The surface that the binder covered on its target, a DUF86 domain-containing protein, was mostly helical. Leucine and isoleucine side chains offered nonpolar packing there, among lysines, histidines and many acidic residues. The binder was an antibody Fv. Its structures and all effects on binding were presumably reasonable estimates from a prediction model, and none was measured.

Target sequence: MYDKNKENILDIKEAIEKIFSFTNNISNHEEFHQNQIVFDAVMMNFVVIGEAVSRLTDDFISKNNHIDWIKIKGLRNIIAHDYVGIDVEEIWQIVKNTIPEFNNQINEMLKHF

Starting design: VH: QVQLQESGPGLVKPSETLSLTCTVSGFSNSIHMDHWVRQAPGKGLEWLGVIYEDEETKYNTPFTSRLTISVDTSKNQFSLKLSSVTAADTAVYYCARGRLSGIQHWGQGTLVTVSS VL: EIVLTQSPDFQSVTPKEKVTITCRASQSVYDSLHWYQQKPDQSPKLLIKHATTLNSGIPSRFSGSGSGTDFTLTINSLEAEDAATYYCQQDSNSPYTFGQGTKLEIK

The predicted pose of the binder on its target:
Amino acid sequence: MYDKNKENILDIKEAIEKIFSFTNNISNHEEFHQNQIVFDAVMMNFVVIGEAVSRLTDDFISKNNHIDWIKIKGLRNIIAHDYVGIDVEEIWQIVKNTIPEFNNQINEMLKHF
Amino acid sequence: QVQLQESGPGLVKPSETLSLTCTVSGFSNSIHMDHWVRQAPGKGLEWLGVIYEDEETKYNTPFTSRLTISVDTSKNQFSLKLSSVTAADTAVYYCARGRLSGIQHWGQGTLVTVSS
Amino acid sequence: EIVLTQSPDFQSVTPKEKVTITCRASQSVYDSLHWYQQKPDQSPKLLIKHATTLNSGIPSRFSGSGSGTDFTLTINSLEAEDAATYYCQQDSNSPYTFGQGTKLEIK
């Protein structure tokens, strides 16, 4: 028997590590978009992260309210957008800014389970 | 390009509810979050709250009991209701649309005066 | 709540001079710090996103630097049209917050 919240956090951590691995050698949003396999894989892992956040309990969310969980949960909405004409620069900024920031928060949280 | 326009009464009586609507036009294929920000005369910007694409909301702490932000996707509109207003709520109210981070698009702002 | 403290509150500046405005966060906001310009009777305009990235259509005399808690907006050669109030804003943590503003006037 184990903490469901911890399982979801570990799922999030795994998805983050996949995103880092997929984008390791990509320098800008043009390179990112040109590699369709990487682009699609990153988009799917945004959905995985958002869905895992949606499974966290309300109590866990409230105790960790320094994290903007609603913003992160919103990543699952990425697949509702028209794939053609998507704002690739925004997606790349999520990879370069939002995901690393969230990863630091997840790592700090994992120290205290 | 995305454009936002605030609409609603410019004068509201004390203790009543301030109600504003923001109409969004134009197209952007981005994850977006819709904000309300206000600015009292001669003062700085004050973030009121945000509504996400999944209709979840976050409100600035002083407003949690009085503020409601909602969306009508069929009309491309989102709205603000602020209950029990006082003279301290007199301000220019901006609707705005941001990406997941940063507030890219701003309405022109509408002055709402709370006066009897 | 993350408090953003700007410095200075007010500055009177001569055209062509270099202007720096600072923003200090009460805790790390990483790179989730944005700068806005607001001219009198106008809505705010995004200048710098993610601490250092110049927004599309913004003149290159504007630049941003910093990360974590200490951030700087720089105007390298001030023009008369740059007279405005400047705000920093963070969205690393809810509630999102603005600095108190820095008003620039032309001498």
């Amino acid at each position: 028997m184990y903490d469901k919240n911890k399982e979801n956090i570990l799922d999030i951590k795994e998805a983050i590590e996949k995103i880092f691995s997929f984008t390791n050698n990509i320098s800008n949003h043009e390179e990112f978009h040109q590699n369709q396999i990487v682009f699609d894989a990153v988009m799917m892992n945004f959905v995985v992260i958002g869905e895992a956040v949606s499974r966290l309990t309300d109590d866990f969310i409230s105790k960790n309210n320094h994290i903007d969980w609603i913003k992160i949960k919103g990543l699952r909405n990425i697949i509702a957008h028209d794939y053609v004409g998507i704002d690739v620069e925004e997606i790349w900024q999520i990879v370069k800014n939002t995901i690393p920031e969230f990863n630091n928060q997840i790592n700090e949280m994992l120290k205290h389970f | 390009q995305v454009q936002l326009q605030e609409s609603g009464p410019g004068l509201v009586k004390p203790s009543e509810t301030l109600s504003l609507t923001c109409t969004v036009s134009g197209f952007s294929n981005s994850i977006h979050m819709d904000h309300w920000v206000r600015q009292a005369p001669g003062k700085g910007l004050e973030w009121l709250g945000v509504i996400y694409e999944d209709e979840e909301t976050k409100y600035n702490t002083p407003f949690t009991s009085r503020l409601t932000i909602s969306v009508d996707t069929s009309k491309n509109q989102f709205s603000l209701k602020l209950s029990s207003v006082t003279a301290a709520d007199t301000a220019v109210y901006y609707c705005a649309r941001g990406r997941l981070s940063g507030i890219q698009h701003w309405g022109q702002g509408t002055l709402v005066t709370v006066s009897s | 709540e993350i408090v953003l403290t700007q410095s200075p509150d007010f500055q009177s500046v001569t055209p062509k001079e270099k202007v720096t405005i600072t923003c200090r966060a009460s805790q790390s906001v990483y790179d989730s710090l944005h700068w806005y310009q607001q001219k009198p009777d106008q809505s705010p305009k995004l200048l710098i996103k993610h601490a250092t990235t110049l927004n599309s259509g913004i003149p290159s005399r504007f630049s941003g630097s910093g990360s974590g808690t200490d951030f700087t907006l720089t105007i390298n050669s001030l023009e008369a049209e740059d007279a405005a109030t400047y705000y920093c804003q963070q969205d690393s943590n809810s509630p999102y917050t603005f600095g108190q503003g820095t008003k620039l006037e032309i001498k």

Numbering ran sequentially along each chain, without an antibody scheme. Binder residues are marked heavy or light, and all others belong to the target. Each round altered the parent, meaning the best design up to that point.

In round 1, under light Tyr30 to Leu and light Ser32 to Tyr, predicted affinity went down sharply. In the parent's CDR-L1, the tyrosine lay against target Glu101 and Asn104, and the serine hydrogen-bonded to Glu101. The variant could not be placed reliably. Losing one ring while putting another where a small hydroxyl had fitted may have spoiled the fit, but the effects were not separated.

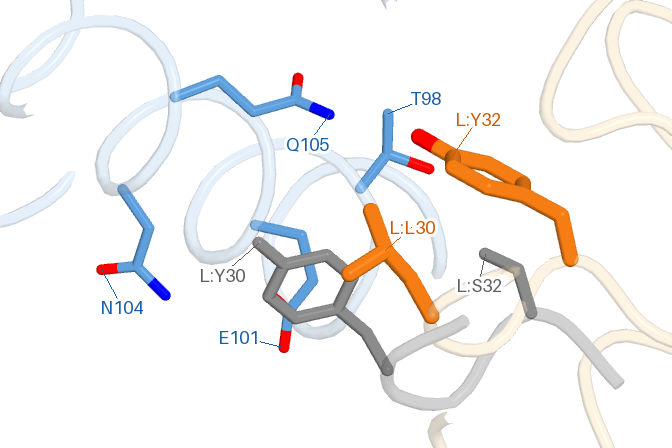
Light Tyr30 to Leu and light Ser32 to Tyr near target Glu101 and Asn104, with old side chains gray, new ones orange and target residues blue. Dashes in these pictures mark polar contacts in a single prediction; some don't hold up in repeat predictions, and the text doesn't count them.

If light Asn93 was changed to Asp, as in round 2, binding was expected to be far poorer. This CDR-L3 asparagine had rested on target His66 and hydrogen-bonded to its backbone, and no dependable binding mode emerged with aspartate. Aspartate has nearly the same shape but is negatively charged and lacks the amide's hydrogen-bond donor, so chemistry probably mattered more than size.

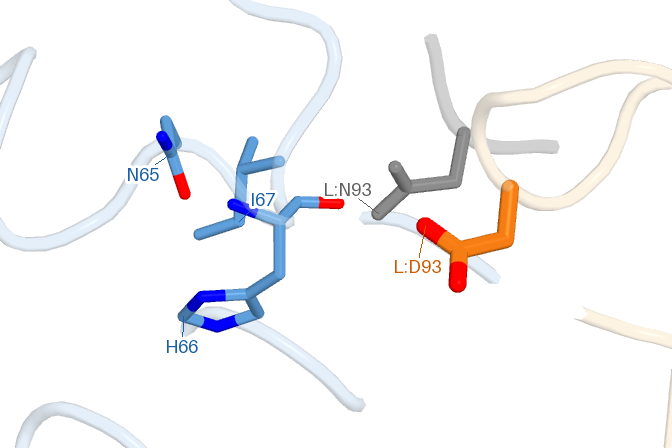
Light Asn93 to Asp beside target Asn65, His66 and Ile67.

When the binder carried heavy Ser30 to Thr and heavy Ile31 to Arg in round 3, its computed affinity fell steeply. The CDR-H1 serine had touched target Asp87, while the isoleucine packed against Ile78 and bonded to Glu90 through its backbone. The variant's position was uncertain. A long, charged arginine plausibly suited the nonpolar Ile78 contact badly, although the threonine may also have contributed.

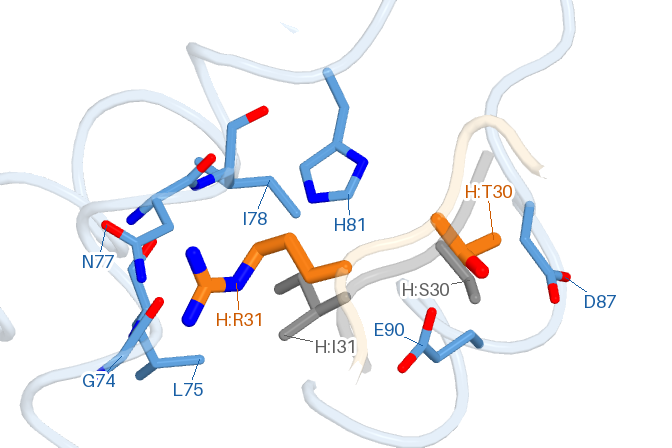
Heavy Ser30 to Thr and heavy Ile31 to Arg, laid onto the parent's pose, near target Ile78, Asp87 and Glu90.

Round 4 paired heavy Arg99 to Tyr with light Asn93 to Gln: a worse predicted binder. The glutamine kept the asparagine's contacts with target His66. The tyrosine, in CDR-H3, still lay against Glu90 but could not replace the arginine's salt bridge to Asp87. Heavy Asn29 also lost hold of Asp82, and heavy Ile31 lost its backbone bond to Glu90, suggesting that the bulky ring disturbed the neighbouring loop.

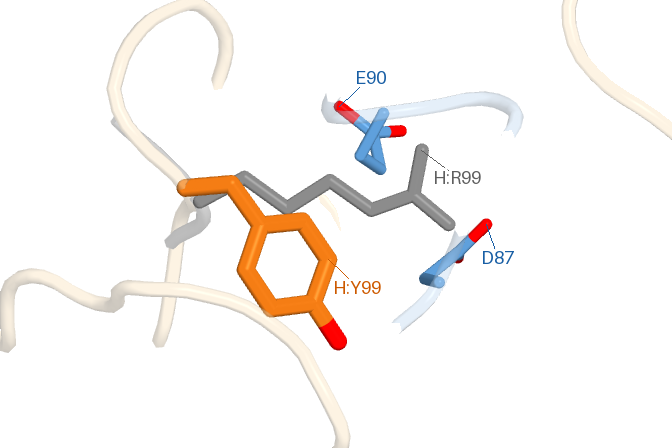
Heavy Arg99 to Tyr beside target Asp87 and Glu90.

Under heavy Leu100 to Phe, in round 5, modelled affinity went up. The CDR-H3 leucine had packed against target Lys71 and Ile94, with a backbone bond to Glu90. Phenylalanine kept these, reached Leu75 and Thr98, and added a backbone bond to Lys71. Its larger ring apparently filled a mostly nonpolar recess more completely. Elsewhere, light Ser94 gained a backbone bond to His66, while heavy Asn29 and heavy Ile31 lost backbone bonds and light Lys49 lost its salt bridge to Glu89. This variant replaced the starting design as the parent.

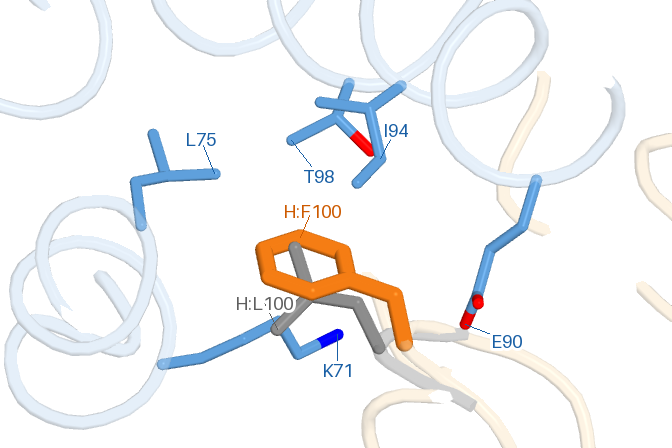
Heavy Leu100 to Phe among target Lys71, Leu75, Glu90, Ile94 and Thr98.

With heavy Ser30 to Arg made in round 6, binding was predicted to be much poorer. In the new parent, the serine hydrogen-bonded to target Glu90. Arginine exchanged that bond for packing and a salt bridge with Asp87. Pairing opposite charges was therefore not enough, perhaps because this position suited a very small side chain.

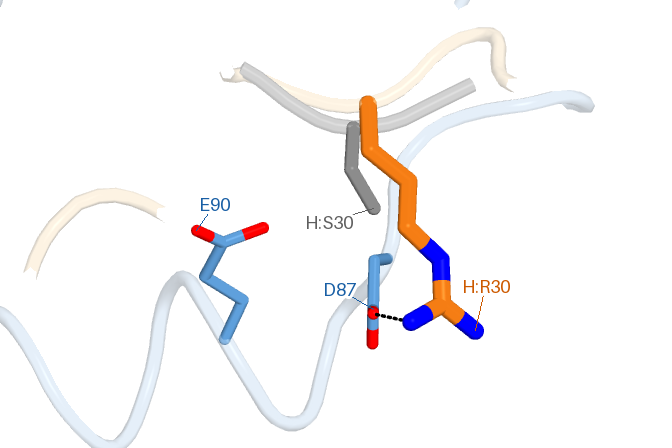
Heavy Ser30 to Arg beside target Asp87 and Glu90.

Once the binder carried heavy Met33 to Asp and heavy Thr57 to Trp, in round 7, its expected affinity fell a long way. The CDR-H1 methionine had packed against target Lys71, whereas the CDR-H2 threonine only grazed Ile70. No trustworthy complex was obtained. Aspartate might seem a natural partner for lysine, but much of a lysine is hydrocarbon, which methionine can cover without burying a charge. The large tryptophan could equally have been responsible.

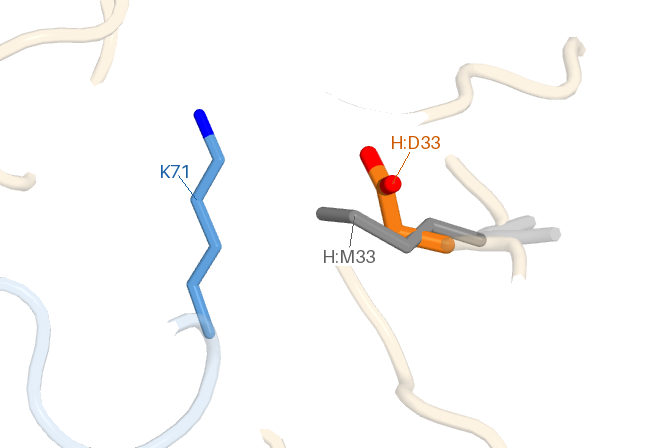
Heavy Met33 to Asp beside target Lys71.

Round 8 combined heavy Asn29 to His with heavy Ser101 to Val: a far worse binder in the model. The CDR-H1 asparagine had sat against target Gly85 and bonded to its backbone, while the CDR-H3 serine had no consistent target partner. The variant had no reliable placement, leaving the cause open. Histidine may have fitted the target loop poorly, or the branched valine may have reshaped CDR-H3.

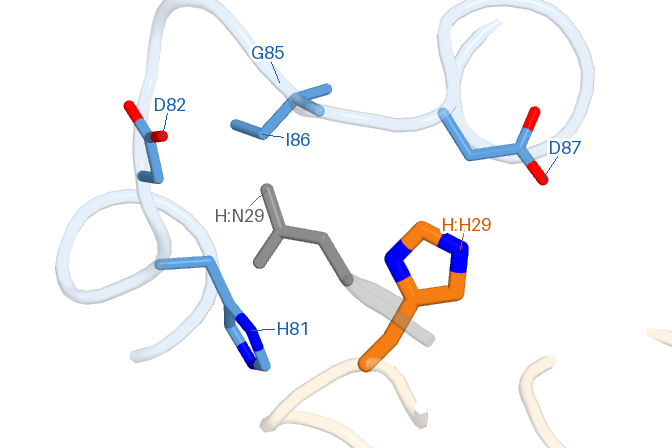
Heavy Asn29 to His, laid onto the parent's pose, near target His81, Asp82, Gly85, Ile86 and Asp87.

In round 9, under heavy Ile31 to Val and heavy Phe100 to Tyr, computed affinity went down. Valine kept the contact with target Ile78 and also touched Asn77. Tyrosine hydrogen-bonded to the backbone of Lys71 and Leu75 but no longer packed against Thr98, and heavy Arg99 gained a salt bridge to Glu90. A hydroxyl must shed water to enter a nonpolar site, and the new bonds may not have repaid that cost, though tyrosine was not tested alone.

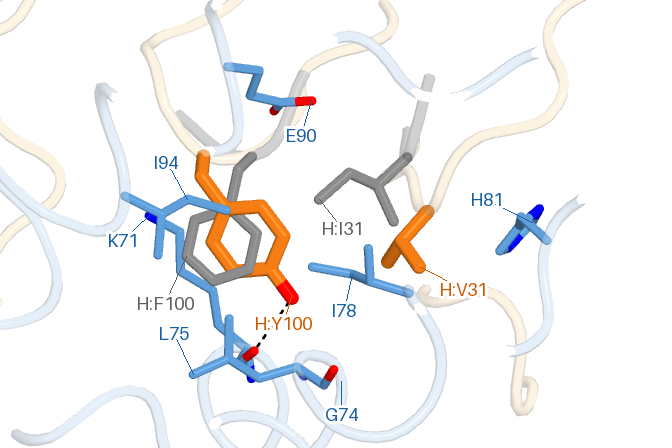
Heavy Phe100 to Tyr and heavy Ile31 to Val among target Lys71, Leu75, Ile78, Glu90 and Ile94.

If heavy Glu56 was changed to Arg, as in round 10, modelled binding was far poorer. Both side chains reached target Ile70 from CDR-H2, but glutamate formed a salt bridge with Lys73, whereas arginine set a positive charge beside it. Turning attraction into repulsion was the likeliest explanation. The backbone bond from light Ser94 to His66 also disappeared.

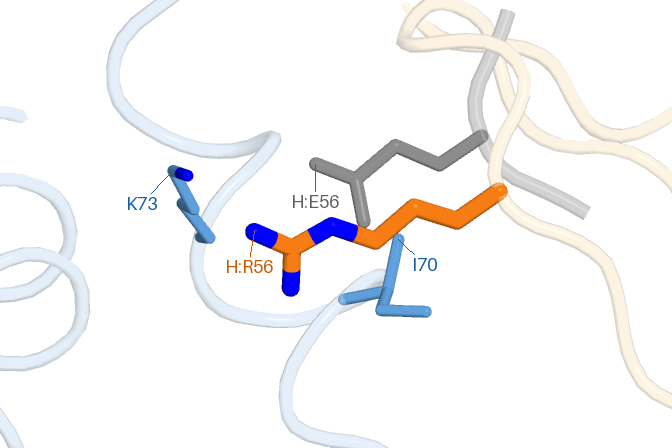
Heavy Glu56 to Arg beside target Ile70 and Lys73.

When the binder carried light Tyr30 to Arg in round 11, its predicted affinity fell sharply. Tyrosine had spanned target Glu101 and Asn104. Arginine touched only Glu101, without forming a salt bridge, and light Ser94 again lost its bond to His66. Together with round 1, this suggested that the helix there favored a broad, flat ring.

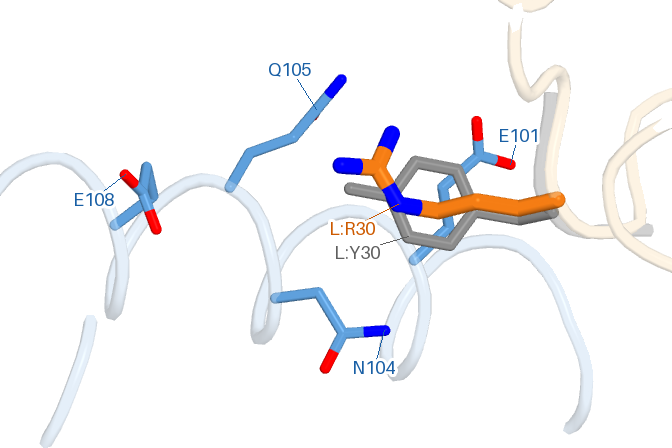
Light Tyr30 to Arg near target Glu101, Asn104, Gln105 and Glu108.

Round 12 brought light Asn93 to Gln and light Ser94 to Leu: a better predicted binder. Glutamine rested on target His66 as asparagine had. Leucine preserved the backbone bond to His66 and added packing against Asp68, a reminder that even charged residues have carbon surface to cover. That extra contact was a plausible source of the gain, but neither substitution was isolated. Both passed into the parent.

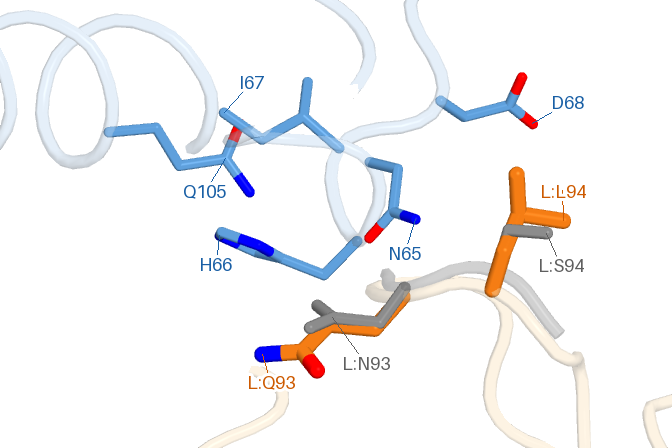
Light Asn93 to Gln and light Ser94 to Leu near target His66, Ile67 and Asp68.

Under light Ser92 to Asn, in round 13, expected affinity went down. The CDR-L3 serine had hydrogen-bonded to target Glu101, whereas asparagine merely brushed His66, Glu101 and Gln105. Both residues can donate a hydrogen bond, so the longer amide probably lacked the geometry to make this one.

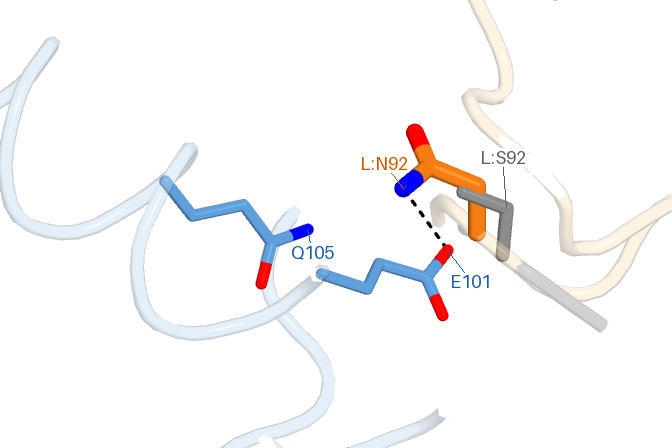
Light Ser92 to Asn beside target Glu101 and Gln105.

With heavy Ile31 to Val and light Tyr96 to Leu made in round 14, binding was predicted to be comparable. Valine again touched target Asn77 as well as Ile78. Leucine gave up the CDR-L3 tyrosine's hydrogen bond to Asp68, and heavy Phe100 lost contact with Thr98. Either those losses cost little or the valine offset them, and both readings pointed toward heavy Phe100 to Tyr as the likelier liability in round 9. The parent stayed unchanged.

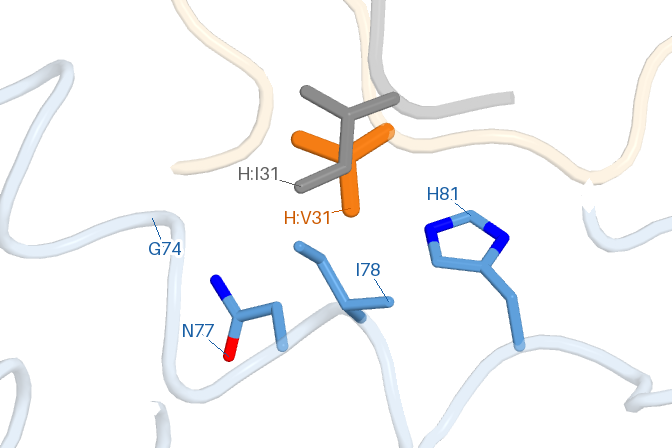
Heavy Ile31 to Val near target Gly74, Asn77, Ile78 and His81.

When the binder carried heavy Arg99 to Thr and light Asp31 to Thr in round 15, its computed affinity rose. Heavy Thr99 gave up the salt bridge to target Asp87 but hydrogen-bonded to Glu90. In CDR-L1, light Thr31 turned a glancing contact with Asn97 into a hydrogen bond. Elsewhere, heavy Asn29 regained its backbone bond to Asp87, heavy Ile31 reached Leu75 and heavy Glu53 bonded to Asn77. Against this, heavy Ser30 lost its bond to Glu90, heavy Tyr52 its packing on Asp68 and heavy Phe100 its backbone bond to Lys71.

Short hydroxyl side chains seemed to suit both sites, although their shares of the gain were unknown. The salt bridge looked dispensable, so its loss was probably not the whole explanation for round 4. Both threonines were carried forward.

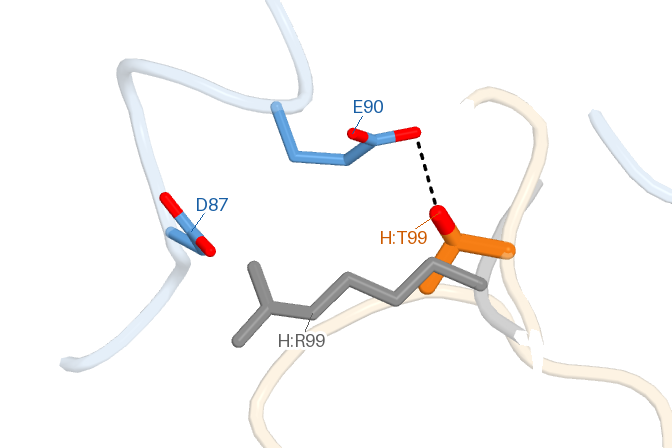
Heavy Arg99 to Thr beside target Asp87 and Glu90.

Round 16 joined light His50 to Ser with light Ser92 to Ala: a worse binder by prediction. The CDR-L2 histidine had covered target Gln93 and Asn97, and the smaller serine reached only Asn97. Alanine, having no hydroxyl, lost the bond to Glu101, and heavy Glu53 lost its bond to Asn77. Either substitution could have accounted for the decline, though losing the Glu101 bond echoed round 13.

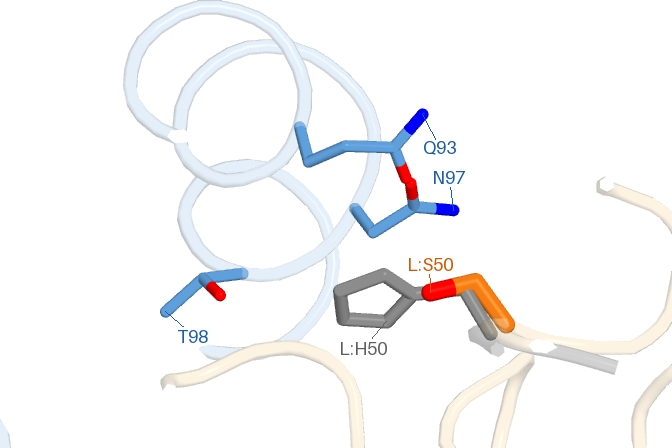
Light His50 to Ser near target Gln93, Asn97 and Thr98.

In round 17, under heavy Ser30 to Asp and light Ser32 to Arg, modelled affinity went down steeply. Aspartate still touched target Glu90 but brought its negative charge close to Asp87. Arginine replaced the serine's hydrogen bond to Glu101 with a salt bridge and bonded to Thr98, yet it also approached the positive Lys71. Heavy-chain contacts shifted as well, including loss of the backbone bond from heavy Asn29 to Asp87. Repulsion at one or both sites probably outweighed the gains.

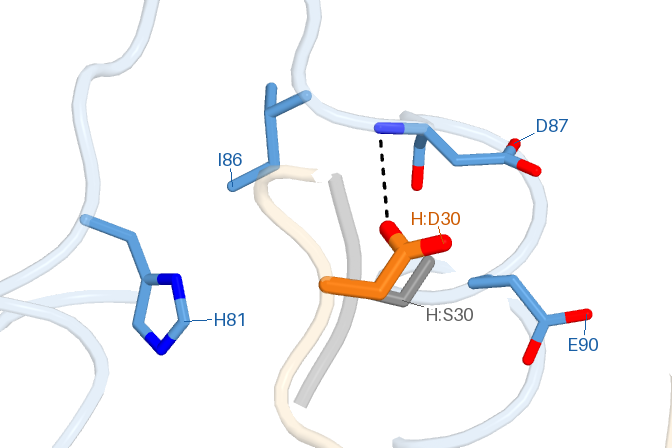
Heavy Ser30 to Asp near target His81, Ile86, Asp87 and Glu90.

The best design overall was the parent from round 15, which was predicted to bind far better than the start and had a confidently modelled interface. It carried heavy Arg99 to Thr, heavy Leu100 to Phe, light Asp31 to Thr, light Asn93 to Gln and light Ser94 to Leu.

Final design: VH: QVQLQESGPGLVKPSETLSLTCTVSGFSNSIHMDHWVRQAPGKGLEWLGVIYEDEETKYNTPFTSRLTISVDTSKNQFSLKLSSVTAADTAVYYCARGTFSGIQHWGQGTLVTVSS VL: EIVLTQSPDFQSVTPKEKVTITCRASQSVYTSLHWYQQKPDQSPKLLIKHATTLNSGIPSRFSGSGSGTDFTLTINSLEAEDAATYYCQQDSQLPYTFGQGTKLEIK

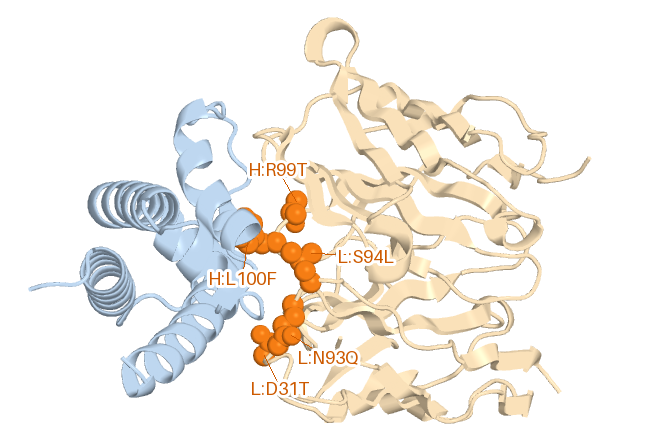
The whole final complex, with the target pale blue, the binder pale orange and side chains that differ from the start as orange spheres.

Taken together, the predictions favored a nonpolar aromatic ring at heavy position 100, set against target Lys71, Leu75, Ile94 and Thr98, with nonpolar support from heavy positions 31 and 33. Around this core they favored an acid at heavy 56 facing Lys73, tyrosine at light 30 across Glu101 and Asn104, and serine at heavy 30 near Glu90 and at light 92 beside Glu101. On the weaker evidence of paired substitutions, they also favored serine at light 32, threonines at heavy 99 and light 31 bonding to Glu90 and Asn97, and glutamine and leucine at light 93 and 94 covering His66 and Asp68.

The predictions argued against polar groups in the nonpolar core, larger side chains in place of the serines facing Glu90 and Glu101, and like charges near Lys71, Lys73 or Asp87. Although this surface was rich in acids, every variant that introduced an arginine was predicted to bind far worse, even when it formed a salt bridge. Close packing and short, well-placed hydrogen-bonding side chains were favored over added charge.